The target is a DUF1203 domain-containing protein from Actinomycetes, and the sequence used here may be just one domain of it.

Target sequence: MGFRIVPMDTALADEVRTTLRAPGYGHPAWREVPTEAAPCRVCLDAIEPGREALIAFTYDPFREREDVPLPGPVFVHERRCEPYAEPGVYPARLGRSGLLLNCYGDGRRLVLAHRVAHADAEPALDELLARPDVDYIHVRSATAGCYLCTALPD

Its site is a mixture of strands and loops, offering nonpolar side chains, exposed backbone and several arginines to an 85-residue minibinder.

Starting binder: NKVMEELKQTDIGFFIYQDILQYFGSVVFIVKGGAKDKALEILRLLRKDLGKQGVDKEDVAEFFLSLTPDPEVKEVVRKWFKEPN

Predicted structure:
Amino acid sequence: MGFRIVPMDTALADEVRTTLRAPGYGHPAWREVPTEAAPCRVCLDAIEPGREALIAFTYDPFREREDVPLPGPVFVHERRCEPYAEPGVYPARLGRSGLLLNCYGDGRRLVLAHRVAHADAEPALDELLARPDVDYIHVRSATAGCYLCTALPD
Amino acid sequence: NKVMEELKQTDIGFFIYQDILQYFGSVVFIVKGGAKDKALEILRLLRKDLGKQGVDKEDVAEFFLSLTPDPEVKEVVRKWFKEPN
């Protein structure tokens, strides 16, 4: 497929796990055991409700691009997990209720926003990243719009 | 909220609606962390963005108040609403 999935940087997640502070925002991160499955941004798999703890914090998915921030809530496993390692495959348990694909050109310039069902994620990512005006895609949950992961051209 | 529902009718409008929800989620997290002044700063960033999109502060504030029972979050939202900018 013409895409590769990039999870949140493990080093950033380890920093948050250690400091319990949101990078750049200064407020405390916090720990909780979720009551519903929650998506970890490192392994891109479920944080199991009632059994596993998450660390919740505010994260700017544009931080690596030095552009105007869009802070939003994210979760990672409290216990260090392995980063998602199948870049040409869209994660099976990430955004099962539907996805929003925000397609960006240079910097934060939005080219288009496209809603898809989870089952259609791979063909949509392949098609959209083939466009010459699309540099990267932020994959977000279609329900609340929370950032999940980045997709890059392969 | 009628304005929020109208936003959801197009892909661009849904993008704007999504951004509004992200700012709210950040405010909730920051207030839960005890940093109300930081939460107010986040709402001021949203106000700047809303002006560019033609979305009224009043409609957004009403929407946020409907989304949360938390009195501390409501306090921050009401304080933001009362600011002259």

The binder lays helix 2 across this site. Its Phe14 and Phe15 lie near target Leu100 and Leu110, its Gln22 and Ser26 meet the backbone of target loops, and its Phe29 and Lys32 reach target Trp30. Every structure and outcome here is computed, with a prediction standing in for an assay. Each variant is compared with the reference, the best design up to that point.

For the binder carrying G33T, predicted association is strongly favored over the starting design. Gly33, at the end of helix 2, only grazes target Pro28, whereas threonine rests against both Pro28 and Trp30. The added side chain probably fills space that glycine leaves empty. Elsewhere, binder Asp19 gains a salt bridge to target Arg140, and binder Ser26 trades its hydrogen bond to target Pro71 for one to Thr58. This variant becomes the reference.

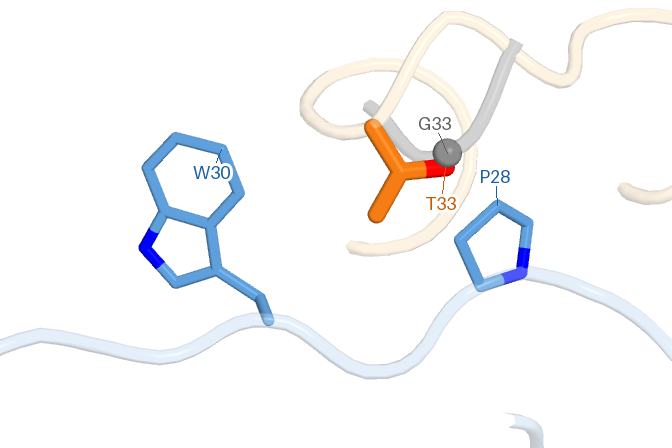
G33T beside target Pro28 and Trp30, with the old side chain in gray, the new one in orange and target residues in blue. Each close-up shows one of several predicted models, with close polar atoms joined by dashes; only those that persist from model to model count as bonds in the text.

If I had to sum up the prediction for Q22M+S26L, it would be much worse. In the middle of helix 2, Gln22 hydrogen-bonds to the backbone of target Ala144 and Gly145, and Ser26 to target Thr58. Nonpolar side chains cannot reproduce those bonds, and the variant has no reliable placement on the target. I cannot divide the blame between the two replacements.

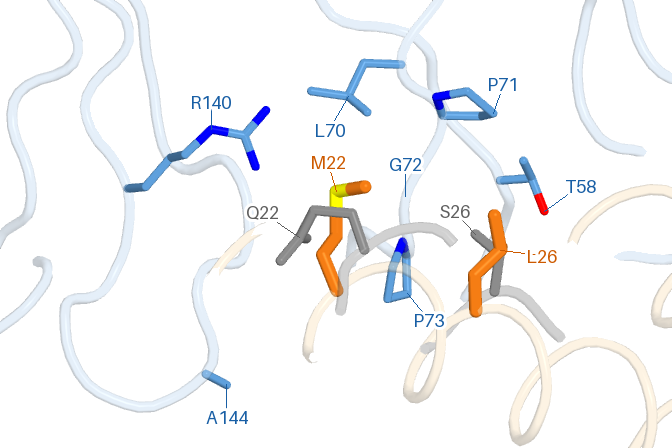
Q22M+S26L with target Thr58, Gly72, Arg140 and Ala144.

Following K38E, the target is expected to be bound less well than by the reference. This helix 3 position leans on target His27 with either side chain, so the contacts do not explain the loss. The charge reversal may be responsible.

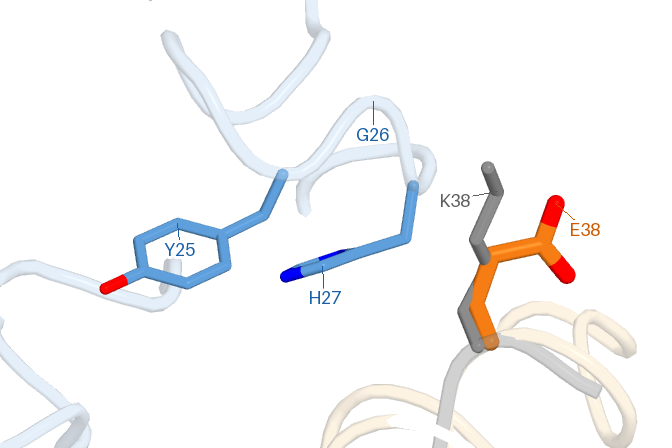
K38E beside target Tyr25, Gly26 and His27.

In comparison to the reference, the binder carrying Q22E shows a large loss of predicted affinity. Glutamate forms a salt bridge with target Arg140 but gives up the backbone hydrogen bonds to Ala144 and Gly145. Meanwhile, binder Asp19 loses its own bridge to that arginine, and binder Ser26 its bond to target Thr58. My reading is that glutamate, lacking the amide's donor group, competes for a partner that is already engaged.

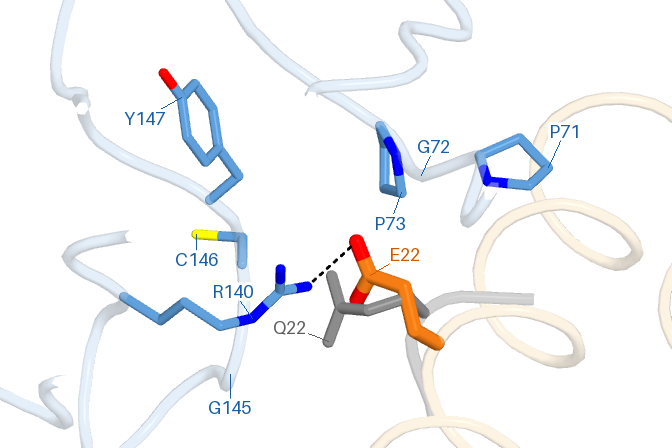
Q22E with target Gly72, Arg140 and Gly145.

With D11N+D19S, modelled association is disfavored relative to the reference. Both replacements remove a negative charge from helix 2. Position 11 makes only glancing contact before and after, but Asp19 lies against target Leu70 and pairs with Arg108 and Arg140, while serine merely brushes the leucine. The lost salt bridges are the likelier cause, though neither replacement is tested alone.

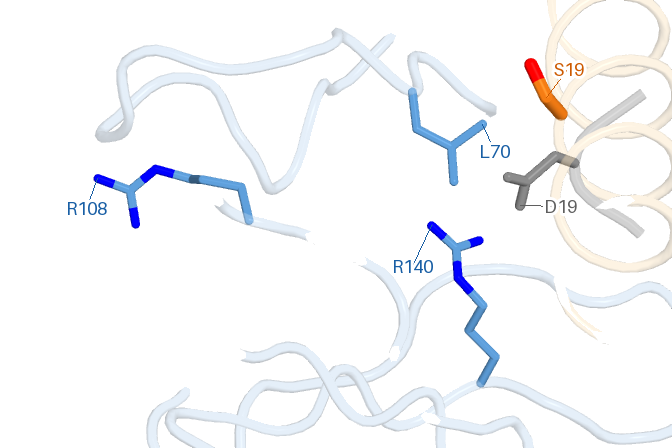
D19S with target Leu70, Arg108 and Arg140.

The short verdict on K32V is that predicted binding is far worse. Lys32, on helix 2, lies along target Trp30 and forms a salt bridge with target Glu32. With valine, no dependable bound arrangement emerges. A short, branched side chain presumably lacks the reach, and it is also less comfortable in a helix.

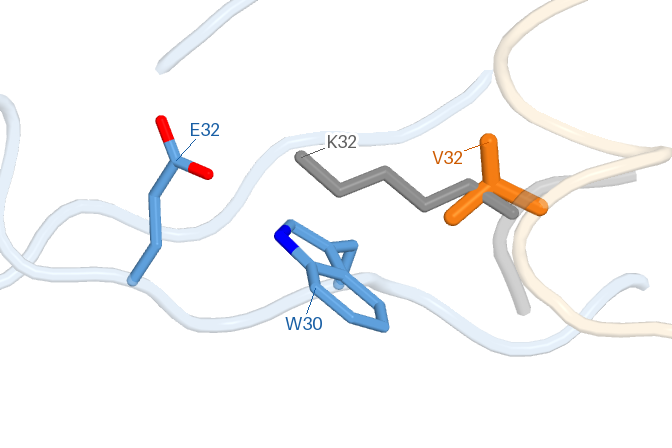
K32V beside target Trp30 and Glu32.

After A35N, the target is expected to be held far more weakly than by the reference. Ala35 sits in a binder loop, just skimming target His27 and Pro28. The variant cannot be positioned with confidence, so there are no new contacts to interpret. Asparagine might crowd this edge or alter the loop's shape.

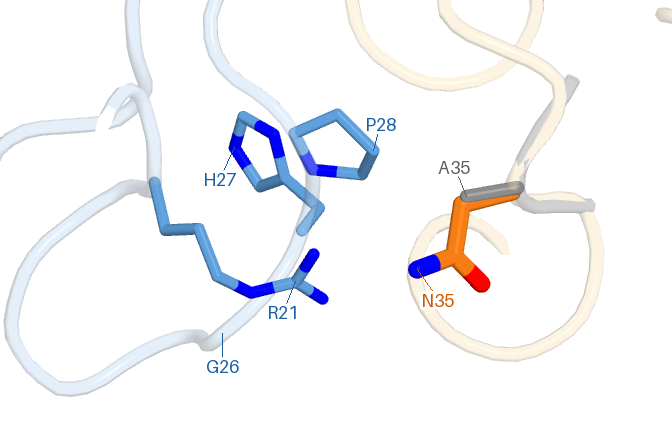
A35N laid onto the earlier design's pose, near target His27 and Pro28.

Compared with the reference, L21V brings a loss of computed affinity. Either side chain at this helix 2 position scarcely reaches target Ala144, but binder Asp19 loses its bridge to target Arg140. I suspect an indirect effect, through the binder's own packing or valine's lower helix propensity.

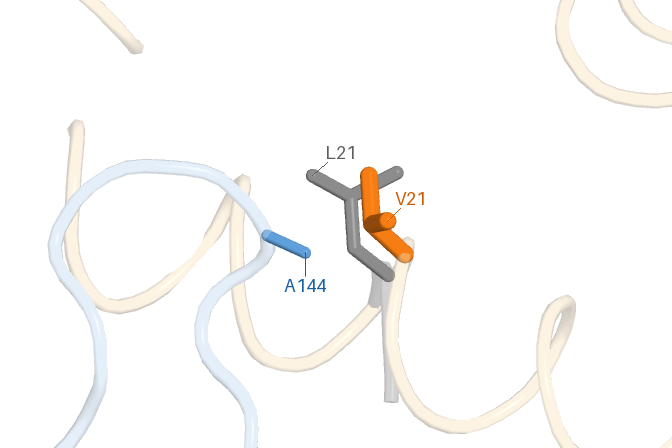
L21V beside target Ala144.

For the binder carrying L21S+Y23F, predicted association is strongly disfavored. Ser21 has no lasting contact with the target. Phe23, also on helix 2, still covers target Leu70 and Pro71, but lacks the hydroxyl for tyrosine's bond to the Pro69 backbone. Binder Gln22 also loses its bond to target Gly145. Either replacement could contribute, since shortening Leu21 is already costly in L21V.

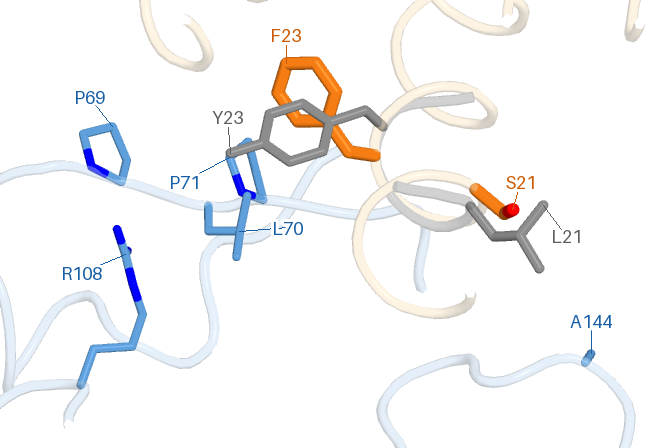
L21S+Y23F with target Pro69, Leu70, Pro71 and Ala144.

In a word, the prediction for F14L is worse. Phe14, early in helix 2, sits against target Leu100 and Arg115, whereas leucine keeps only a faint contact with the arginine. The broad aromatic face seems to span this patch better than the smaller aliphatic group.

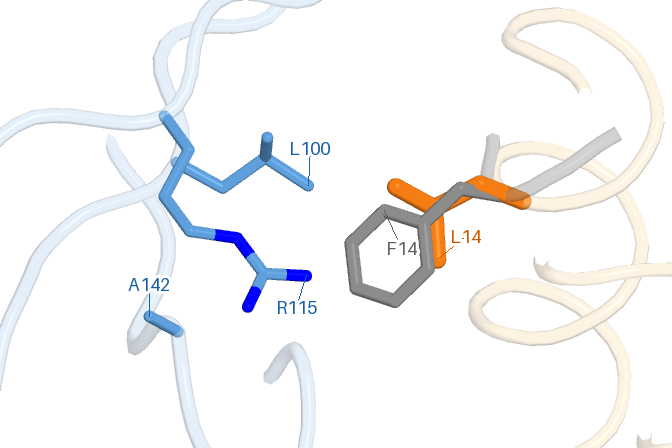
F14L with target Leu100, Arg115 and Ala142.

Following F15N+D49E, the target is predicted to be bound about as well as by the reference, which stays in place. On helix 2, Phe15 rests on target Asn102 and Leu110; asparagine retains the leucine contact and hydrogen-bonds to Asn102, plausibly an even trade. Position 49, on helix 3, stays at the margin near target Val68.

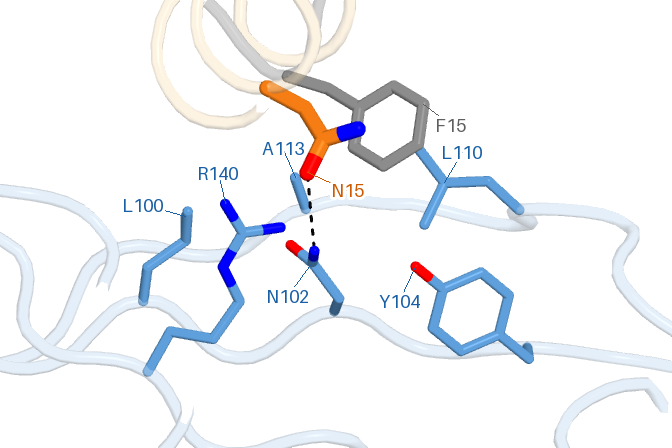
F15N with target Leu100, Asn102 and Leu110.

Against the reference, the K32H variant shows a large drop in modelled affinity. Histidine makes no salt bridge to target Glu32 and hardly meets Trp30. Taken with K32V, this suggests that the position benefits from lysine's long, flexible chain, its positive charge, or both.

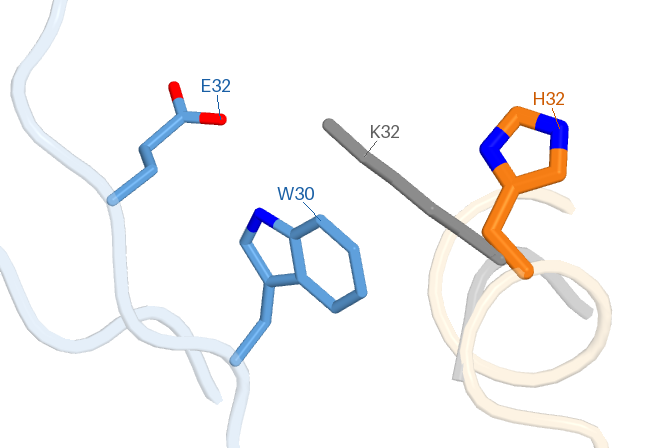
K32H beside target Trp30 and Glu32.

With Q22V, computed association is disfavored relative to the reference. Valine stays against target Gly145 but cannot make glutamine's hydrogen bonds to that loop, and the bond from binder Ser26 to target Thr58 disappears too. As with glutamate, occupying the space appears to be no substitute for the amide.

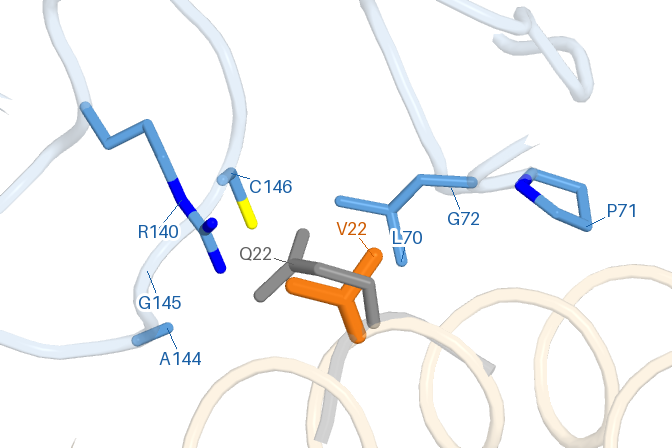
Q22V with target Ala144, Gly145 and Cys146.

If I had to give the prediction for F29L one word, it would be better. Leucine at this helix 2 position keeps phenylalanine's contacts with target His27, Trp30, Ala56 and Phe57, dropping the one with Ala29. That alone does not explain a gain, though the smaller side chain may settle more easily into the patch. The reference now carries G33T+F29L.

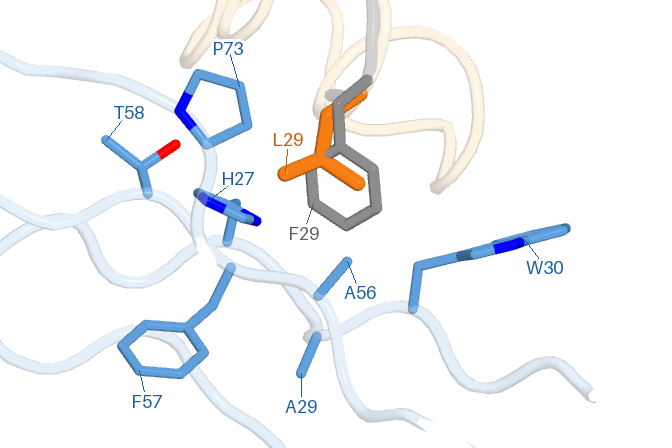
F29L among target His27, Ala29, Trp30, Ala56 and Phe57.

After K38Y, the target is expected to be bound about as well as by the reference. Tyrosine extends lysine's contact with target His27 to Tyr25 and Gly26, while binder Gln18 loses a backbone hydrogen bond to target Arg140. The wider footprint brings no apparent net benefit, and the replacement is not kept.

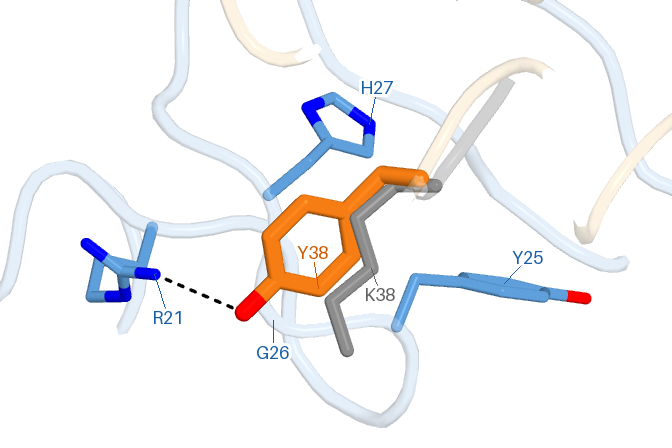
K38Y beside target Tyr25, Gly26 and His27.

In comparison to the reference, the binder carrying F15V+G51K shows a gain in predicted affinity. In this background Phe15 contacts target Asn102; valine meets both Asn102 and Leu110, and binder Ile12 now reaches that leucine too. Position 51 makes no persistent target contact either way, but replacing glycine could stabilize helix 3, so neither replacement can claim the credit. The gain comes despite binder Lys32 losing its bridge to target Glu32. Both replacements join the reference.

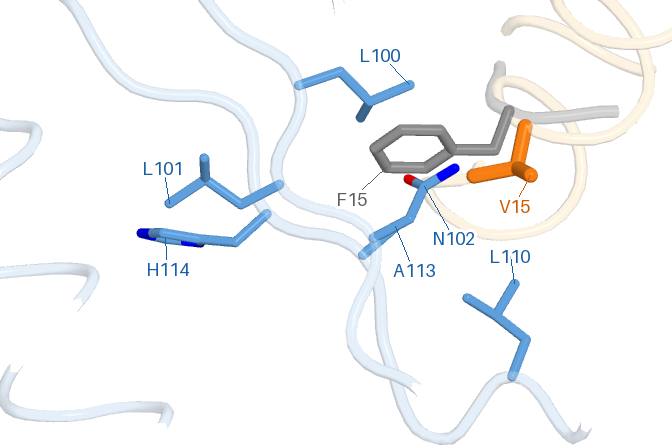
F15V with target Leu100, Asn102, Leu110 and Ala113.

For the binder carrying S26Y+I30Q, predicted association is strongly disfavored relative to the reference. Tyrosine still touches target Thr58 but loses serine's hydrogen bonds to it and to the Gly72 backbone. A turn further along helix 2, Gln30 contacts target His27 as isoleucine does. Binder Gln22 also loses its bonds to the target backbone, and binder Asp19 its bridge to target Arg108. The bulky ring may displace the helix, although I30Q could share the blame.

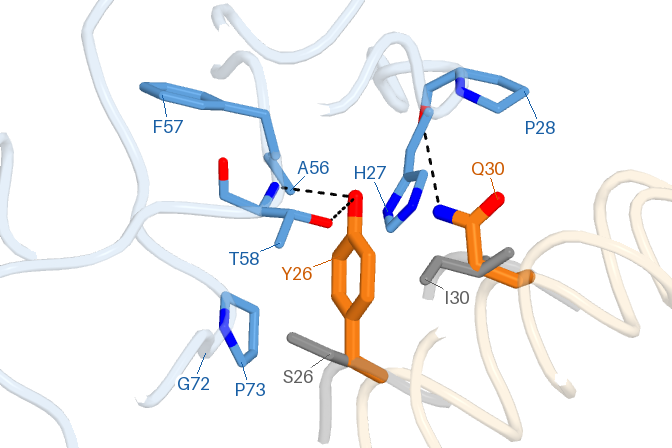
S26Y+I30Q with target His27, Thr58 and Gly72.

The best design overall carries F15V+F29L+G33T+G51K and is predicted to bind far better than the starting design.

Its sequence: NKVMEELKQTDIGFVIYQDILQYFGSVVLIVKTGAKDKALEILRLLRKDLKKQGVDKEDVAEFFLSLTPDPEVKEVVRKWFKEPN

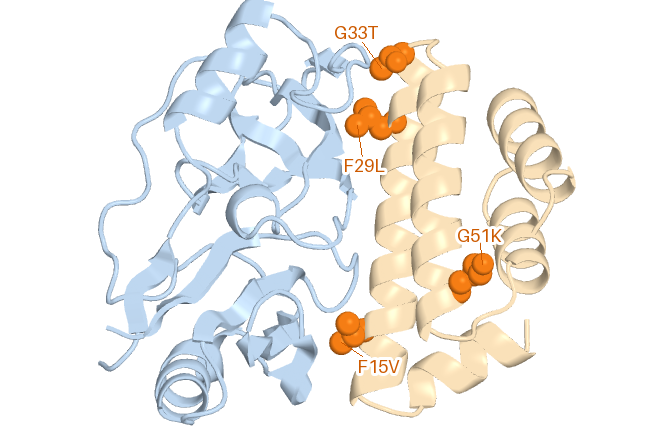
The whole final complex, with the target in pale blue, the binder in pale orange and side chains that differ from the start as orange spheres.

For this target, the predictions favor a helix with a polar middle and close packing at both ends. In the middle, binder Gln18 and Gln22 hydrogen-bond to the target loop around Gly145, and binder Asp19 pairs with target Arg108 and Arg140. The binder's Tyr23 offers a hydroxyl to the backbone of target Pro69, and its small Ser26 bonds to target Thr58 and Gly72.

At one end, the favored binder has an aromatic ring at 14, against target Leu100 and Arg115. Position 15 is more permissive, with valine doing best in the company of Lys51. At the other end, around target Trp30, the preference is for leucine at 29, threonine rather than glycine at 33, and lysine at 32, whose contact with the tryptophan persists even without its salt bridge.

The predictions argue against replacing the binder's amide at 22, shortening Leu21 or Lys32, or putting asparagine at 35 or glutamate at 38. On the less direct evidence of paired replacements, they also discourage removing the charge at 19 or the hydroxyl at 23, and adding bulk at 26.